Interviewer: What is the target?

Designer: A glutaredoxin domain-containing protein from Atribacterota, possibly just one domain of it. The binder is a nanobody.

Interviewer: The target sequence is: MKKIMLYALSTCPFCTMAKKYFTNHQIAYESVDVDLLKEEEKEKAISEVQKISGRRAFPVIVIDDEVIVGYDELRIKEVLER

The starting nanobody, numbered sequentially along its chain, is: QVQLVESGGGLVQAGDSLRLSCAASGRTFSNRLIAWFRQAPGKEREFVAAIIVLFGTTYYADSVRGRFTISKDNAKNTVNLRMNSLKSEDTAIYYCAATNSNAIMLDPNEADFDYWGQGTQVTVSS

Predicted complex (target, then binder):
Amino acid sequence: MKKIMLYALSTCPFCTMAKKYFTNHQIAYESVDVDLLKEEEKEKAISEVQKISGRRAFPVIVIDDEVIVGYDELRIKEVLER
Amino acid sequence: QVQLVESGGGLVQAGDSLRLSCAASGRTFSNRLIAWFRQAPGKEREFVAAIIVLFGTTYYADSVRGRFTISKDNAKNTVNLRMNSLKSEDTAIYYCAATNSNAIMLDPNEADFDYWGQGTQVTVSS
Repeated sequence: MKKIMLYALSTCPFCTMAKKYFTNHQIAYESVDVDLLKEEEKEKAISEVQKISGRRAFPVIVIDDEVIVGYDELRIKEVLER
Repeated sequence: QVQLVESGGGLVQAGDSLRLSCAASGRTFSNRLIAWFRQAPGKEREFVAAIIVLFGTTYYADSVRGRFTISKDNAKNTVNLRMNSLKSEDTAIYYCAATNSNAIMLDPNEADFDYWGQGTQVTVSS
């Protein structure tokens, strides 16, 4: 069972697409809407996103040890099938 | 590969309007974040406006909000920037940019974009 974390913005259409992909395929995942966090938690989350992806862009999808920046359905499917 | 070509720049007077166009060759804009940046002499490139072509979702820098409008033209496969109420501070080279990924940035920065046009000069005289 793969561990999935989604860093998102609540207003981002690509982030919504990622959430729908996991929900529609009945894949368990954790997510955080970074823009809805309080100031301390928000800064920590943005710093983590920048550390793991090198960017301040969303979504960032972490599947075990793989990092996917942006919504890329083919890449997500490929990583899940490993 | 995406090739981007800007057009529509020129010399205008303060208060005038101007319309810039960005065309992509070979590939469609359909699911990309397309942005306009500008660079005034001696300054860094700064974000102006962006659109997610598929959704029509738009974003603006505070300095241009209410004066500039970014839009898409699906028939011509262009992204346009209509600039109203131009000020001398709007004088710059305007660049069209695109990213490889389906992503949104908190604070769009030139490093976030993968493809750039050569730019078109806008000069606003007082």

Where is the site?

Designer: It spans the target's C12, P13, F14 and M17, the stretch from R55 to P59, and V69 to Y71, with L9 and I46 also taking part. The nanobody meets it mainly through CDR2 and CDR3. Plausible as they may seem, all structures and binding effects here are computed, not measured.

Interviewer: The starting nanobody is our template. What does L106V/D112I do?

Designer: It ranks far lower. In the template's CDR3, L106 rests against the target's L9, I46 and F58, while D112 grazes R55. Valine shortens that hydrophobic reach and isoleucine removes a negative charge. Either could matter, but no reliable pose emerges to tell us.

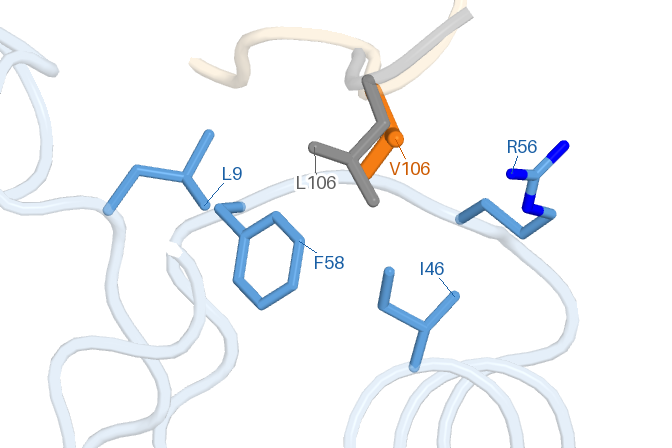
L106V beside the target's L9, I46, R56 and F58, with the old side chain gray, the new one orange and target residues blue. Only one of the repeated predictions is pictured each time, with dashes for its possible hydrogen bonds; the description keeps to bonds found in a majority of the models.

Interviewer: What about D107E/D112Y?

Designer: That design is predicted to bind more weakly. In CDR3, E107 keeps the aspartate's salt bridge to the target's R56, and Y112 leans on R55 and hydrogen-bonds to the R56 backbone. Those contacts don't explain the drop, though losing an acid near arginines might.

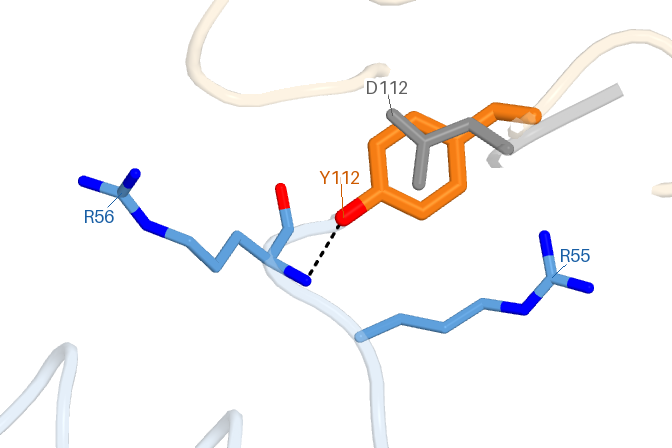
D112Y with the target's R55 and R56.

Interviewer: And F55Y/D112Y?

Designer: It ranks far lower. The nanobody's F55, in CDR2, covers the target's P13, F14 and M17. Tyrosine covers the same residues, and Y112 again lies against R55. A hydroxyl may be unwelcome on that nonpolar patch, but the two mutations aren't tested separately.

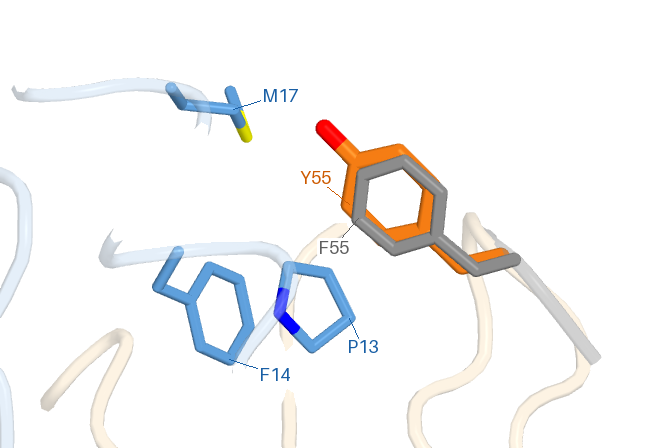
F55Y with the target's P13, F14 and M17.

Interviewer: How does Y59F/N102L/M105I fare?

Designer: Its rank is about unchanged, so the template stays. CDR2's residue 59 gives up a faint contact with the target's P13. In CDR3, L102 still meets the target's F14 and Y71 and keeps the backbone pairing with Y71, but loses asparagine's side-chain hydrogen bond. I105 settles against A57, and the nanobody's D114 gains a salt bridge to R55. Gains and losses may cancel.

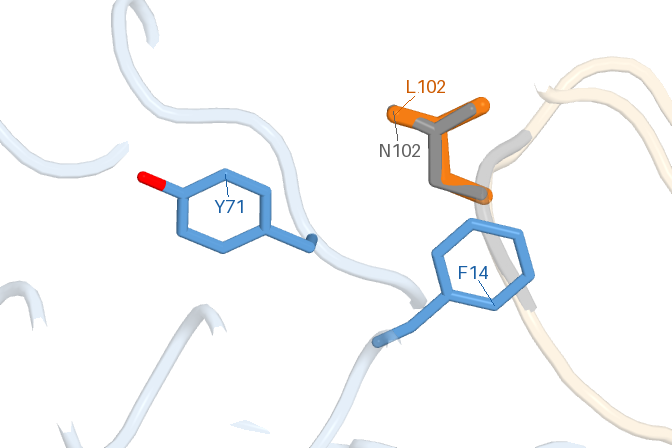
N102L with the target's F14 and Y71.

Interviewer: What happens with F55L/L106F?

Designer: Predicted binding is weaker. The nanobody's L55 retains the target's P13 and M17 but loses F14. F106 keeps I46 and the backbone bond to R56, yet trades L9 and F58 for K42. Both side chains stay hydrophobic, so shape probably matters too.

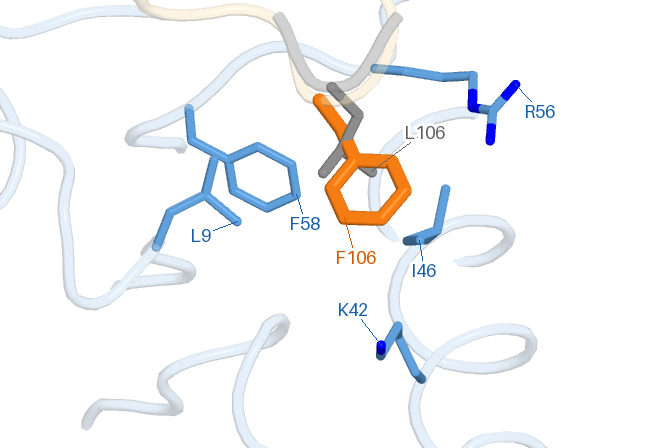
L106F among the target's L9, K42, I46, R56 and F58.

Interviewer: What of N102S/D112N?

Designer: It ranks lower. The nanobody's S102 stays against the target's F14 and Y71, but drops the side-chain hydrogen bond to Y71. N112 makes a backbone hydrogen bond to R55, and D114 forms a salt bridge there. Leucine lacked the same bond at 102 without an overall penalty, so serine's small size or the lost charge at 112 seems a likelier cause.

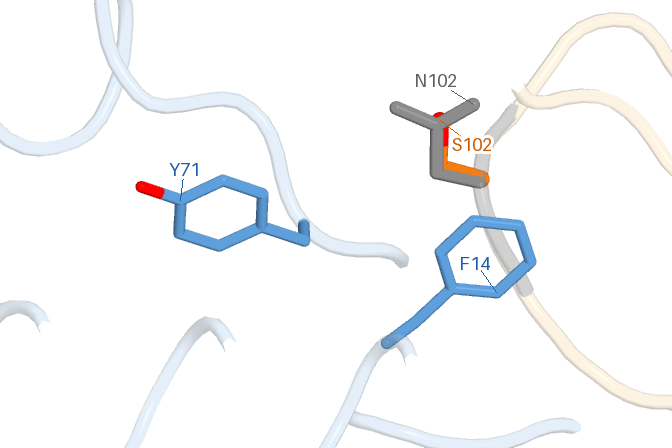
N102S with the target's F14 and Y71.

Interviewer: How about Y59V/L106R?

Designer: This one ranks far lower, with no trustworthy placement on the target. The nanobody's Y59 only brushes P13, whereas L106 occupies a hydrophobic spot beside the target's R56. Putting a positive charge there is the more obvious suspect, though that is inference.

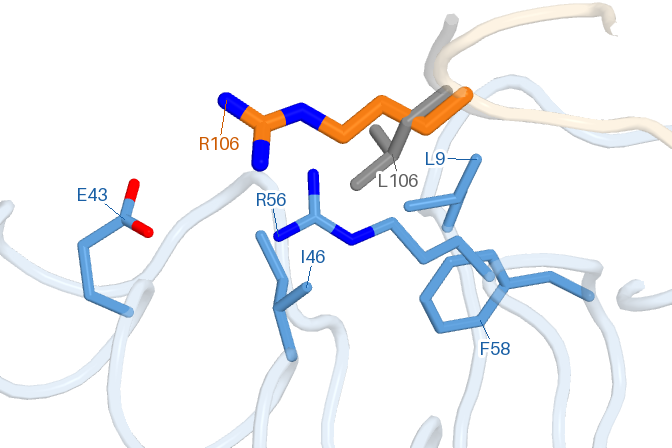
L106R near the target's L9, E43, I46, R56 and F58.

Interviewer: What comes of N31A/A103L?

Designer: The design ranks about level with the template and isn't kept. CDR1's residue 31 loses a glancing contact with the target's F14. In CDR3, A103 skims A57, F58 and their neighbours, while leucine makes firm contact only with G70. The extra bulk seems tolerated without adding much.

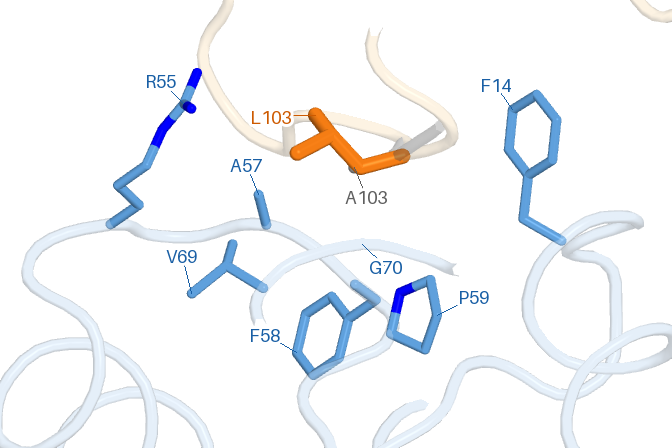
A103L near the target's F14, A57, F58, V69 and G70.

Interviewer: And D107W/F113Y?

Designer: It is predicted to bind more weakly. The nanobody's W107 hardly reaches the target's R56, where aspartate made a salt bridge, and residue 113 has no lasting target contact either way. The missing bridge is a plausible cost, even though D114 gains one with R55.

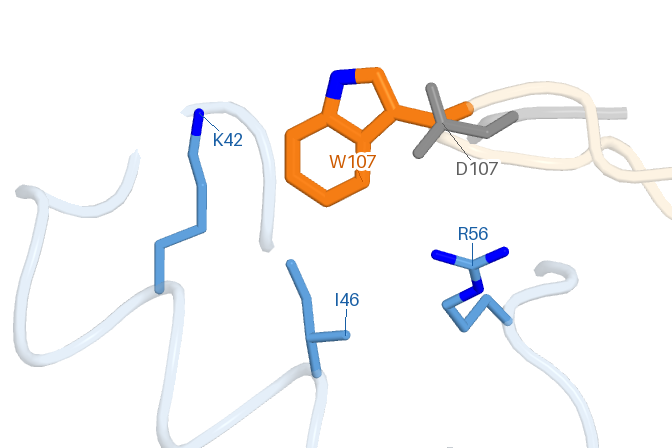
D107W near the target's K42, I46 and R56.

Interviewer: What does A103V/I104V give?

Designer: It ranks higher and becomes the template. In CDR3, V103 turns alanine's light touches into firm contact with the target's A57, F58 and V69. V104 keeps isoleucine's contacts with C12 and F14 and its backbone bond to F58. Elsewhere, the nanobody's Y59 bonds to the T11 backbone and M105 meets A57, while L106 loses its backbone bond to R56. Valine may fill the space at 103 neatly, but the credit belongs to the pair.

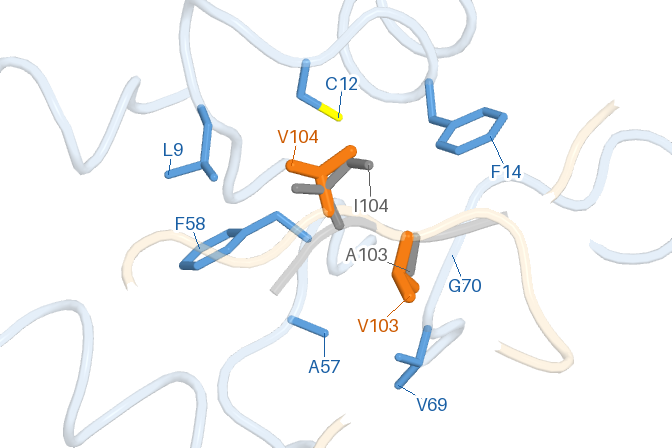
A103V/I104V with the target's C12, F14, A57, F58 and V69.

Interviewer: On that template, what about F55Y/N100S/D112T?

Designer: It ranks far lower. The nanobody's Y55 again covers the target's P13, F14 and M17. CDR3's residue 100 makes no steady contact, and T112 preserves the backbone bond to R55 that D112 now has. L106 regains its bond to R56, but the nanobody's T57, Y59 and M105 lose contacts. As with the earlier F55Y design, the hydroxyl's effect is entangled with losing D112.

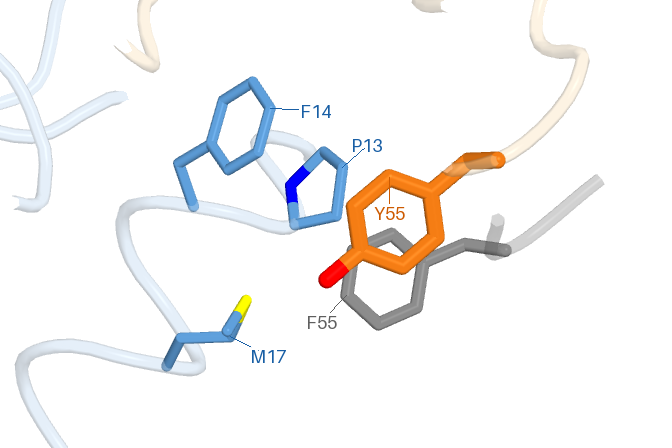
F55Y against the target's P13, F14 and M17.

Interviewer: How does I52H/S101W/V103R do?

Designer: It falls far lower in rank, and the complex can't be modelled with confidence. CDR2's I52 normally sits against the target's P13 and F14, and V103 against A57, F58 and V69. Both become polar, while CDR3's small S101, near R55, becomes bulky. Any of these could disrupt the fit.

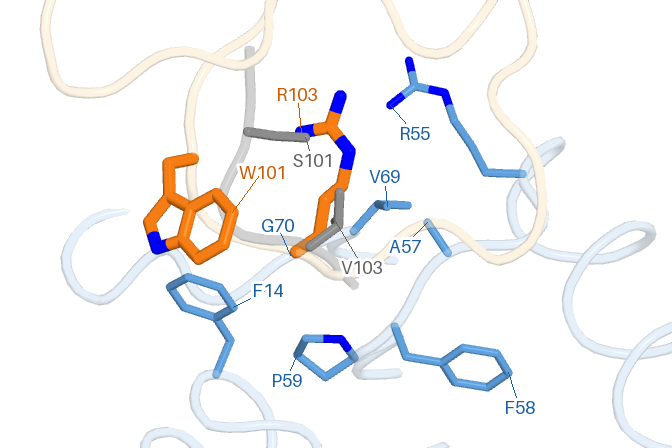
S101W/V103R near the target's F14, R55, A57, F58 and V69.

Interviewer: And N31L/F55V/N102S?

Designer: Weaker binding is predicted. The nanobody's V55 reaches only the target's P13, giving up F14 and M17. L31 makes no stable contact, and V104 also loses F14, although L106 gains contacts. This time S102 keeps its hydrogen bonds to Y71, so thinner coverage around F14 looks the better explanation.

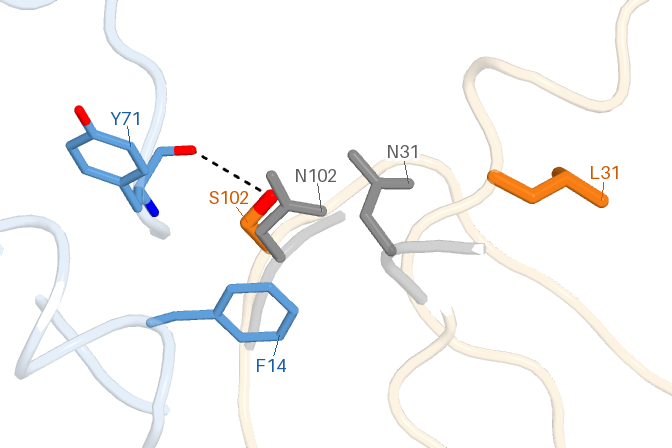
N31L/N102S with the target's F14 and Y71.

Interviewer: What happens with N100V/D112I?

Designer: It ranks far lower, without a dependable pose. The nanobody's N100 has no steady target contact, though it could support the loop, and D112 bonds through its backbone to the target's R55. Every design replacing D112 has ranked lower, which suggests the acid matters, but each carries other mutations too.

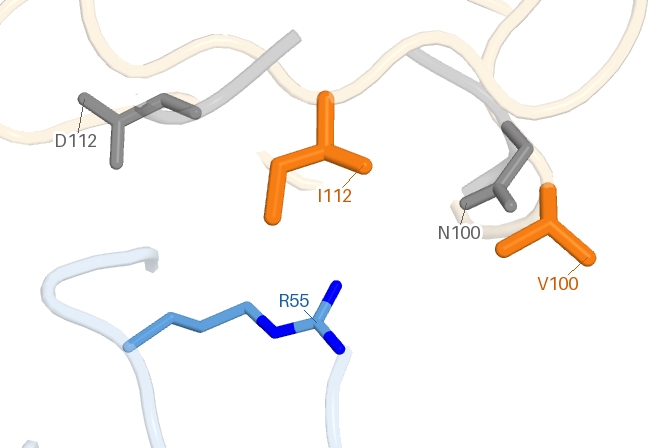
N100V/D112I near the target's R55.

Interviewer: What about M105Y/P108W/N109R?

Designer: It is predicted to bind more tightly, and becomes the template. In CDR3, Y105 keeps methionine's contact with the target's A57 and adds R55. W108 and R109 replace residues without steady contacts: the tryptophan grazes R55, and the arginine lies against it despite their like charges. L106 recovers its backbone bond to R56, while the nanobody's F55 loses F14 and M17. Aromatic rings suit arginine's flat end, which may help, but no mutation is isolated.

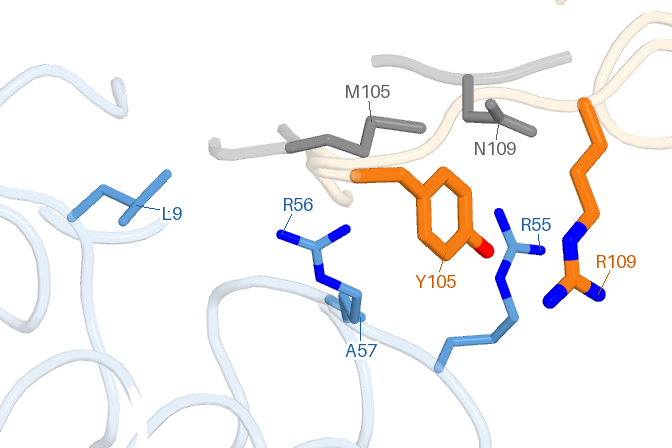
M105Y/N109R with the target's L9, R55, R56 and A57.

Interviewer: And L33T/S101K?

Designer: This design ranks higher, so both mutations are kept. CDR1's T33 gains a faint contact with the target's F14, which CDR3's K101 only brushes, as serine did. The nanobody's F55 regains M17, and N102 gains F14 while losing G70. The mutated residues' own contacts explain little, so the effect may be indirect, through loop positioning.

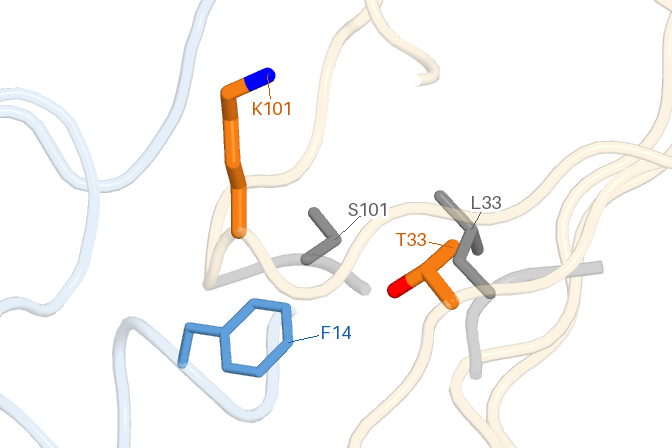
L33T/S101K with the target's F14.

Interviewer: Which design is best overall?

Designer: That last one, carrying L33T/S101K/A103V/I104V/M105Y/P108W/N109R. It ranks far higher than the start, with a confidently predicted interface.

Its sequence is: QVQLVESGGGLVQAGDSLRLSCAASGRTFSNRTIAWFRQAPGKEREFVAAIIVLFGTTYYADSVRGRFTISKDNAKNTVNLRMNSLKSEDTAIYYCAATNKNVVYLDWREADFDYWGQGTQVTVSS

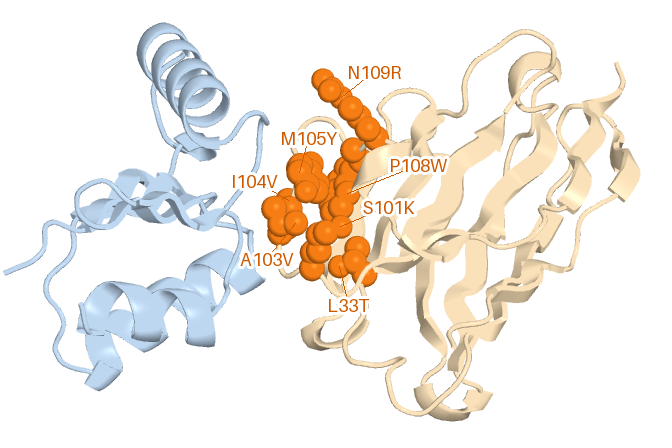
The whole final complex, with the target pale blue, the nanobody pale orange and side chains that differ from the start as orange spheres.

Interviewer: So what does this target want from a binder?

Designer: The predictions favor nonpolar cover for the target's P13, F14 and M17, supplied by the nanobody's I52 and F55. They also favor a CDR3 whose backbone pairs with the target: N102 with Y71, V104 with F58 and L106 with R56. Along that stretch, compact valines suit 103 and 104, leucine suits the hydrophobic spot at 106, and 102 appears to accept leucine as well as asparagine.

Around the target's R55, they favor the nanobody's Y105 and the acids D107 and D112, both of which form salt bridges with that arginine in the final model. Designs rank lower when they replace either aspartate, F55 or L106, shrink 102 to serine, or put arginine at 103, so those are the changes to avoid. Because the mutations always come in groups, each preference remains an inference.